Side-chain replacements in an antibody Fv directed at a DUF1330 protein

The surface covered by this antibody Fv consists of a long loop, the strands on either side of it and a neighbouring helix. It belongs to a DUF1330 domain-containing protein from Alphaproteobacteria. All structures and binding effects here are computed rather than measured, and may be mistaken.

Target sequence: MAKGYWIGRVDVSDPEGYKEYVAANAAVFRKYGARFLVRGGAFESPEGQSRSRNVVLEFADYATALACYHSPEYQAAKALRDGRSEADMLIIEGYDGPQPG

Starting Fv: VH: EVQLVQSGAEVKKPGASVKVSCKASGYKFTSFYAHWVRQAPGQGLEWIGGINPRTGKTFYRRKFQGRVTMTADTSTSTVYMELSSLRSEDTAVYYCARSNSQNREYFEYWGQGTLVTVSS VL: DVQVTQSPSSLSASVGDRVTITCRSSQSVEDEDERDALSWYLHKPGKAPQLLIYEASKRASGVPDRFSGSGSGTDFTLTISSLQPEDFATYYCQQTLSKEKTFGQGTKVEIK

Predicted structure:
């Protein structure tokens, strides 16, 4: 079964206040079995534009990834980042087919 | 390879301004913040400020607020630092530096330094 | 704003000695992703500063393994396990969590 993912690209305008959101989202991510694959790591953007903080979360499947985002618990946590960040978030089904080579 | 090449030494009188350039090559100019750091004789390193060359947004050490202006010219891949109302204590070697990534502020790449001497 | 203070201001040492330099910040430099925004630099007269350690404990590319960084939150240490002739220099810590990217006052390591 293919995994589910969140890909988040975020500009944080209020870093100290943003920590409230991060603290609140930890319990939600634990409840839905989320695993960080990328968490604000160093990066280079050789093409196009990027935001300054980038995250990738892995979930057991696409339905779980969607359920986490739309949950009342996550939406409450998300409200804590209002006015403190601008984000491009997407939720996407993973690929478990053949790899090149 | 990443290179930061700064303009040459300057001698200025008190009250004047100086503008130091830092030409970048070997990387996508708009993808990394640029910073300025100085060292006065007998003193430690002092961070002055930085600029996001993509947006032109600047952030300055409070001590320099009102006297420093940083700009970026994406067409020439060059950042500038202008310091006004110069005093003798502004005599220093001025370095430009690039952060190692777009979101992490540690300075792996440095210019060669520009000596600015302020004397009457 | 975040202040960082180094200790000692200077020290004398011989080739082969173990050298320890400390850096203390006035508040935690841990970022929102649980990384310490604390770096160490080496600076010699007439040369640009050289990055040694980033994120408290990670060696920069090409830095010899005799250099190590440790600590978290507010208390950080740079260790040189066996001092070499090229290591006589001034060392700086820097915090980059806050808007002002402040350096410590420096620690001069001199030949005994």
């Amino acid at each position: 079964m293919a995994k589910g993912y969140w890909i988040g690209r975020v500009d944080v305008s209020d870093p100290e206040g943003y920590k409230e959101y991060v603290a609140a989202n930890a319990a939600v991510f634990r409840k839905y079995g989320a695993r960080f694959l990328v968490r604000g790591g160093a990066f280079e953007s050789p093409e196009g534009q990027s935001r300054s903080r980038n995250v990738v979360l892995e979930f057991a499947d696409y339905a779980t990834a969607l359920a986490c985002y739309h949950s009342p618990e996550y939406q409450a946590a998300k409200a804590l980042r209002d006015g403190r960040s601008e984000a491009d978030m997407l939720i996407i089904e993973g690929y478990d087919g053949p790899q090149p080579g | 390879e990443v290179q930061l090449v700064q303009s040459g030494a300057e001698v200025k009188k008190p009250g004047a301004s100086v503008k130091v350039s830092c030409k970048a090559s070997g990387y996508k100019f708009t993808s990394f913040y640029a910073h300025w750091v100085r060292q006065a004789p007998g003193q430690g390193l002092e961070w002055i400020g930085g600029i996001n060359p993509r947006t032109g947004k600047t952030f300055y050490r409070r001590k320099f607020q009102g006297r420093v202006t940083m700009t970026a010219d994406t067409s020439t891949s060059t950042v500038y630092m202008e310091l006004s109302s110069l005093r003798s204590e502004d005599t220093a070697v001025y370095y430009c530096a690039r952060s190692n990534s777009q979101n992490r502020e540690y300075f792996e790449y440095w210019g060669q330094g520009t000596l600015v001497t302020v004397s009457s | 704003d975040v202040q960082v203070t180094q200790s000692p201001s200077s020290l004398s040492a011989s080739v082969g000695d173990r050298v320890t330099i400390t850096c203390r910040s006035s508040q935690s430099v841990e970022d929102e992703d649980e990384r310490d925004a604390l770096s160490w630099y080496l600076h010699k007269p007439g040369k640009a500063p050289q990055l040694l350690i980033y994120e408290a404990s990670k060696r920069a590319s090409g830095v010899p393994d005799r250099f190590s960084g440790s600590g978290s939150g507010t208390d950080f240490t740079l260790t040189i396990s066996s001092l070499q002739p090229e290591d006589f220099a001034t060392y700086y810590c820097q915090q980059t969590l806050s808007k002002e990217k402040t350096f410590g006052q420096g620690t001069k390591v001199e030949i005994k």

Binder residues are marked HC (heavy chain) or LC (light chain), and unmarked residues belong to the target. Numbering runs sequentially along each chain and follows no antibody scheme. Each design makes one replacement in the template, the best design so far.

1. Next to the starting template, the LC D33Q design is predicted to bind far worse. The aspartate, in CDR-L1, lies against R39 and forms salt bridges with both R39 and R53. Glutamine is longer and neutral, so loss of charge pairing is a likely cause, although the new complex cannot be modelled reliably. The aspartate stays.

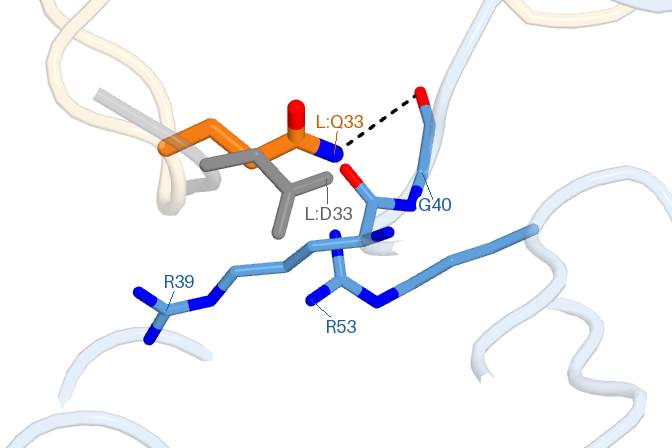
LC D33Q is shown with the old side chain in gray, the new one in orange, and target residues R39, G40 and R53 in blue. Dashes in these pictures mark polar contacts in a single prediction; the text goes by what most predictions agree on, which may be fewer bonds.

2. With HC Q102A, the binder is expected to grip the target about as well as before. This CDR-H3 glutamine rests on F43, pairs with its backbone, and hydrogen-bonds to S50 and the S45 backbone. Alanine keeps only the packing against F43, which suggests that the glutamine's polar contacts bring little net gain. The template is unchanged.

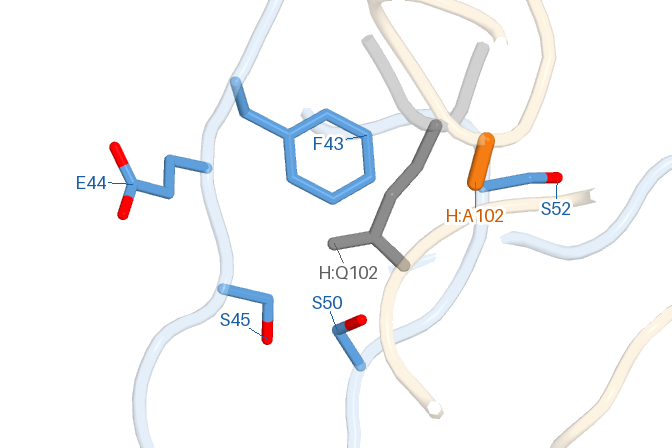
HC Q102A is shown with target residues F43, E44, S45, S50 and S52.

3. For HC R54Y, the computed verdict is inconsequential. The CDR-H2 arginine hydrogen-bonds to Q49, whereas tyrosine leans against it, and the bond from HC Q102 to S50 disappears. The new packing may offset these losses, or the contacts may all matter little. The replacement is not kept.

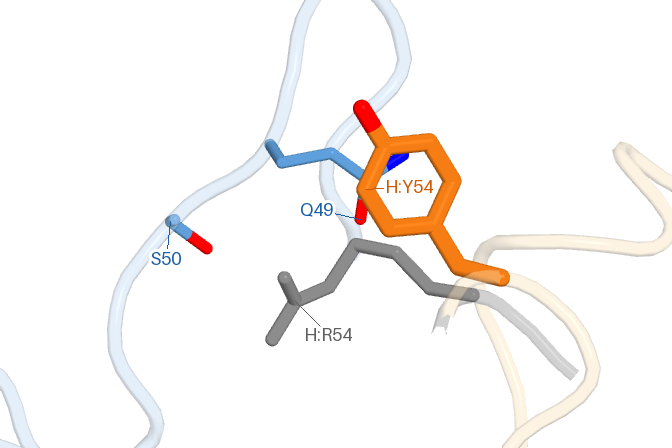
HC R54Y is shown beside target residues Q49 and S50.

4. Incorporating LC D33N is predicted to reduce affinity. Asparagine is close to aspartate in size but cannot form its salt bridges to R39 and R53. The modelled placement is again too uncertain to supply contacts. Since both neutral amides fall short, the negative charge is probably what counts, and the template retains it.

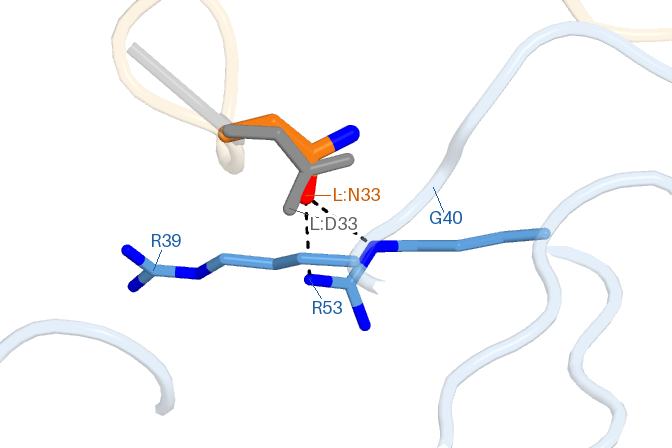
LC D33N is shown with target residues R39, G40 and R53.

5. The model suggests that LC E32Y leaves affinity higher than before. The CDR-L1 glutamate contacts only R53. Tyrosine keeps that contact and reaches V12 and the helix residues P15, Y18 and K19, while its backbone hydrogen-bonds to R39. Covering this largely nonpolar patch with a ring plausibly outweighs the loss of the bond from HC Q102 to S50. This design becomes the template.

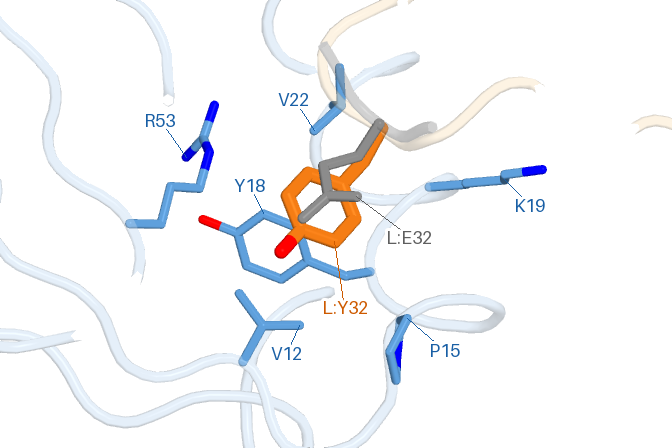
LC E32Y is shown among target residues V12, P15, Y18, K19, V22 and R53.

6. Compared with the new template, the LC Y32D design is predicted to bind worse. Of the tyrosine's partners, aspartate retains only K19, and the backbone hydrogen bond between LC E30 and K19 is lost. Both acidic residues thus trail tyrosine, suggesting that this position rewards broad packing despite the positive charges nearby. Tyrosine is kept.

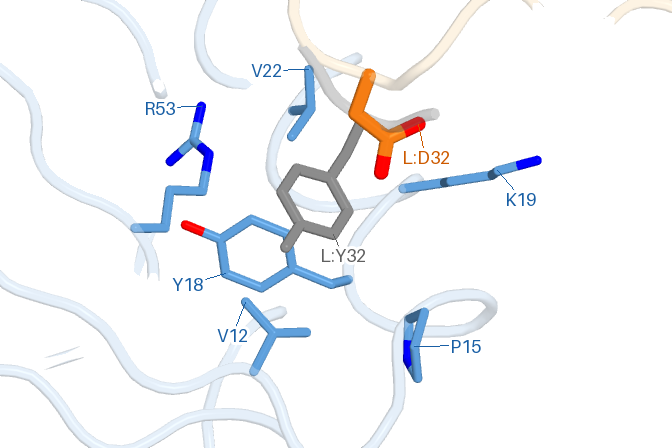
LC Y32D is shown among target residues V12, P15, Y18, K19, V22 and R53.

7. With HC S31N, the modelled grip on the target is about the same. The CDR-H1 serine hydrogen-bonds to the S45 backbone, while asparagine merely grazes S45 and S50. Elsewhere, LC L97 comes to rest against E16. The serine's bond appears dispensable or easily offset, and the template stands.

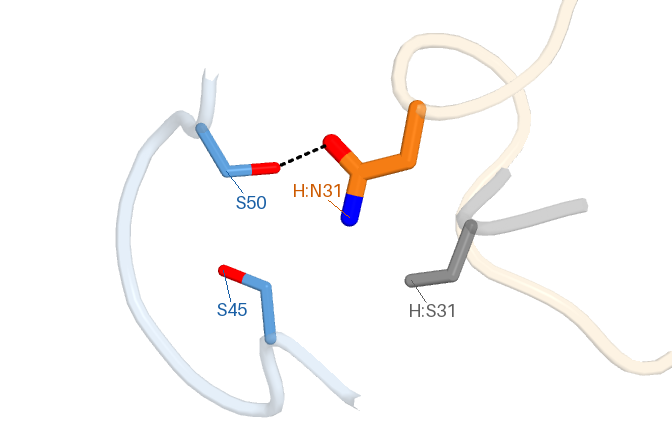
HC S31N is shown beside target residues S45 and S50.

8. The predicted verdict on HC S101A is neutral. Serine, in CDR-H3, sits against A42, and alanine makes only glancing contact with S52. The hydroxyl has no hydrogen bond to the target to lose, which may explain the tolerance. The replacement is not carried forward.

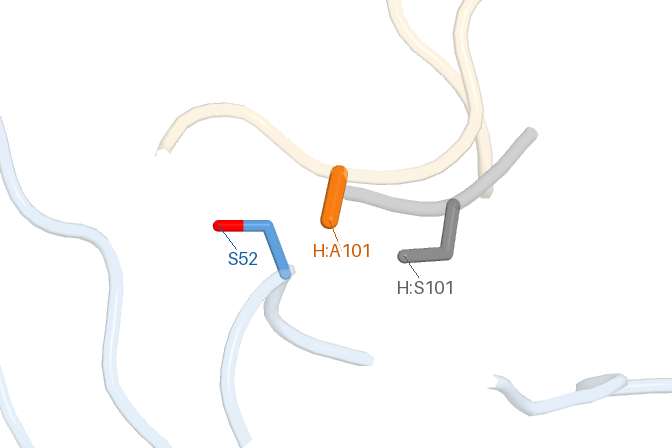
HC S101A is shown near target residue S52, with the old binder laid onto the new pose.

9. Incorporating HC Q102E is expected to boost affinity. In the current template, the glutamine only brushes F43 and S50. Glutamate lies along F43, E44 and S45, pairs backbone to backbone with F43, and hydrogen-bonds to S45 and its backbone. A carboxylate is a stronger acceptor than an amide of similar size, so it may hold this stretch of loop more firmly. This design becomes the template.

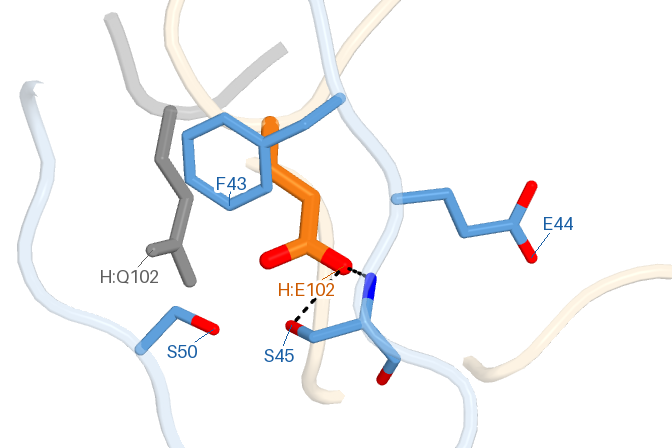
HC Q102E is shown with target residues F43, E44, S45 and S50.

10. The model suggests that LC R35A leaves affinity far lower than before. The CDR-L1 arginine hydrogen-bonds to the backbone of R39 and G40, whereas alanine makes no lasting contact. HC E102 also loses its packing against E44 and its bonds to the F43 and S45 backbones. The arginine therefore seems to support both chains' hold on the target loop, and it stays.

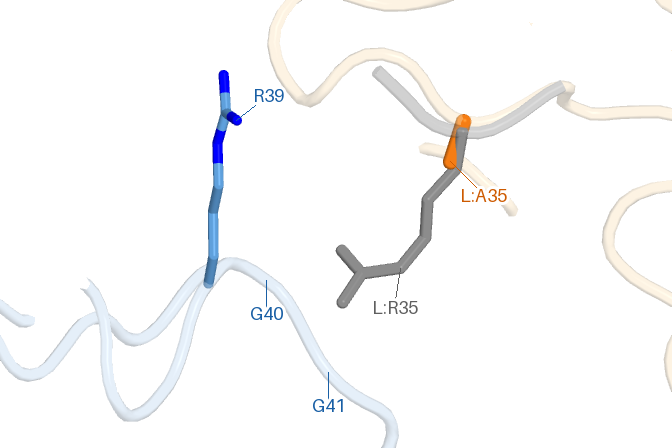
LC R35A is shown with target residues R39, G40 and G41.

11. Next to the template, the HC E102S design is predicted to bind worse. Serine gives up the glutamate's hydrogen bonds and only skims F43 and S52, probably because it is too short to take their place. The binder shifts, gaining a salt bridge from HC R54 to D11 and contact between LC Y32 and V22. These apparently fail to compensate, as HC F32 also leaves E44, HC S101 leaves A42, and HC N103 loses its bond to the G41 backbone. Glutamate is retained.

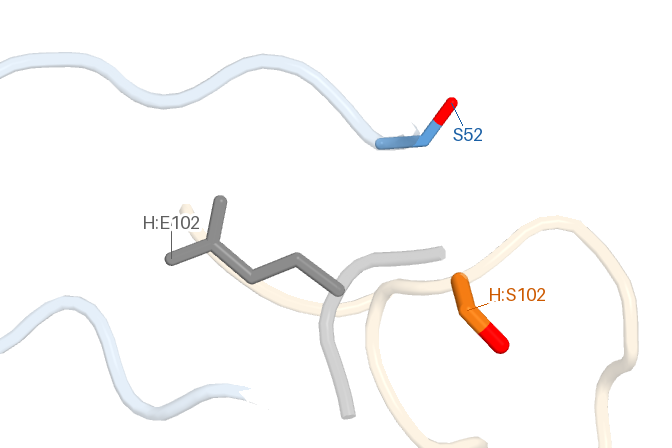
HC E102S is shown near target residue S52, with the old binder laid onto the new pose.

12. With HC R104K, the binder is predicted to grip the target better. Lysine preserves this CDR-H3 arginine's hydrogen bond to the G40 backbone and its contact with A42. It also settles against G41, while HC N103 gains packing against S52. The slimmer cationic tip may fit more closely along the exposed backbone of the two glycines. This design becomes the template.

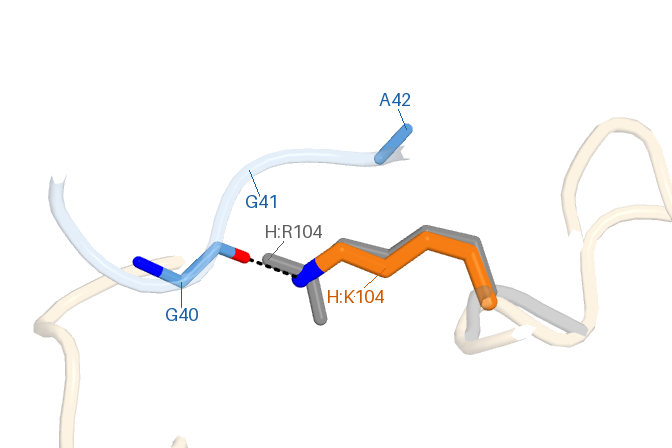
HC R104K is shown with target residues G40, G41 and A42.

13. For LC A37L, the computed verdict is detrimental. Neither residue at this CDR-L1 position keeps contact with the target, so direct interactions do not explain the result. HC N103 loses its packing against S52, hinting that the added bulk disturbs the binder's loops. Alanine stays.

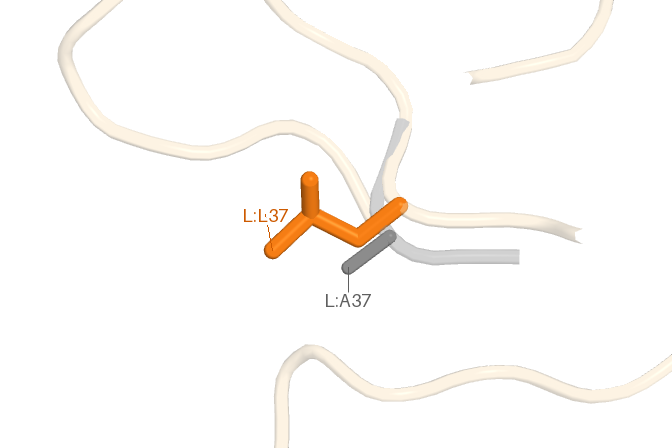
LC A37L is shown with no target residue close enough to be drawn.

14. Incorporating HC N100H is expected to leave affinity essentially unaltered. The CDR-H3 asparagine has no persistent partner on the target, and histidine scarcely reaches A42. Neither seems to contribute much to the interface, and the template is unchanged.

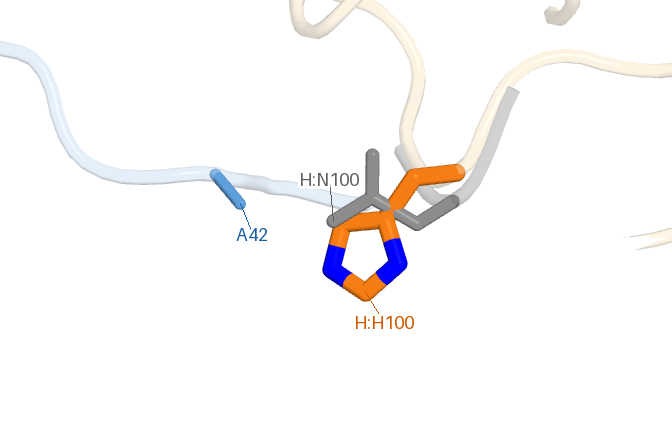
HC N100H is shown near target residue A42.

15. The model suggests that HC K104L leaves affinity much lower than before. Leucine still contacts A42 but loses the packing against G41 and the hydrogen bond to the G40 backbone. Lysine and arginine both supply that bond, so a long, positively charged donor appears important here. Lysine is kept.

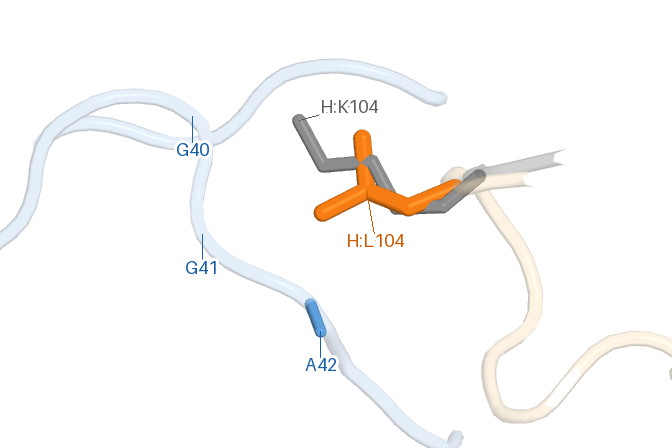
HC K104L is shown with target residues G40, G41 and A42.

The best design overall is design 12, which combines LC E32Y, HC Q102E and HC R104K. It is predicted to bind far better than the starting Fv, and its interface is modelled with confidence.

Final Fv: VH: EVQLVQSGAEVKKPGASVKVSCKASGYKFTSFYAHWVRQAPGQGLEWIGGINPRTGKTFYRRKFQGRVTMTADTSTSTVYMELSSLRSEDTAVYYCARSNSENKEYFEYWGQGTLVTVSS VL: DVQVTQSPSSLSASVGDRVTITCRSSQSVEDYDERDALSWYLHKPGKAPQLLIYEASKRASGVPDRFSGSGSGTDFTLTISSLQPEDFATYYCQQTLSKEKTFGQGTKVEIK

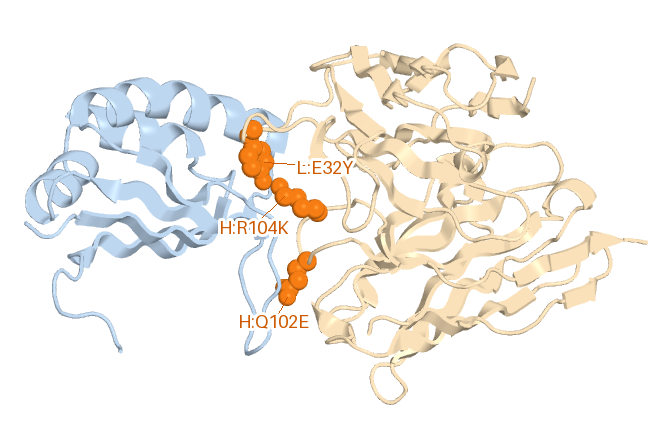
The whole final complex is shown with the target in pale blue, the binder in pale orange, and the side chains that differ from the start as orange spheres.

Against this target, the predictions favor an interface carried by CDR-L1 and CDR-H3. In CDR-L1, they favor tyrosine at LC 32 to cover V12, P15 and Y18, aspartate at LC 33 to pair with R39 and R53, and arginine at LC 35 to engage the backbone of R39 and G40. In CDR-H3, they favor glutamate at HC 102 along F43 to S45, and lysine, ahead of arginine, at HC 104 along G40 to A42. LC E34 forms a salt bridge with R39 and HC N103 bonds to the target backbone, though no replacement tests either. HC 31, 54, 100 and 101 each tolerate the one alternative tried.

The changes to avoid, by the same predictions, are an acidic residue at LC 32, a neutral amide at LC 33, shortening LC R35 or HC E102, added bulk at LC 37, and a purely nonpolar side chain at HC 104.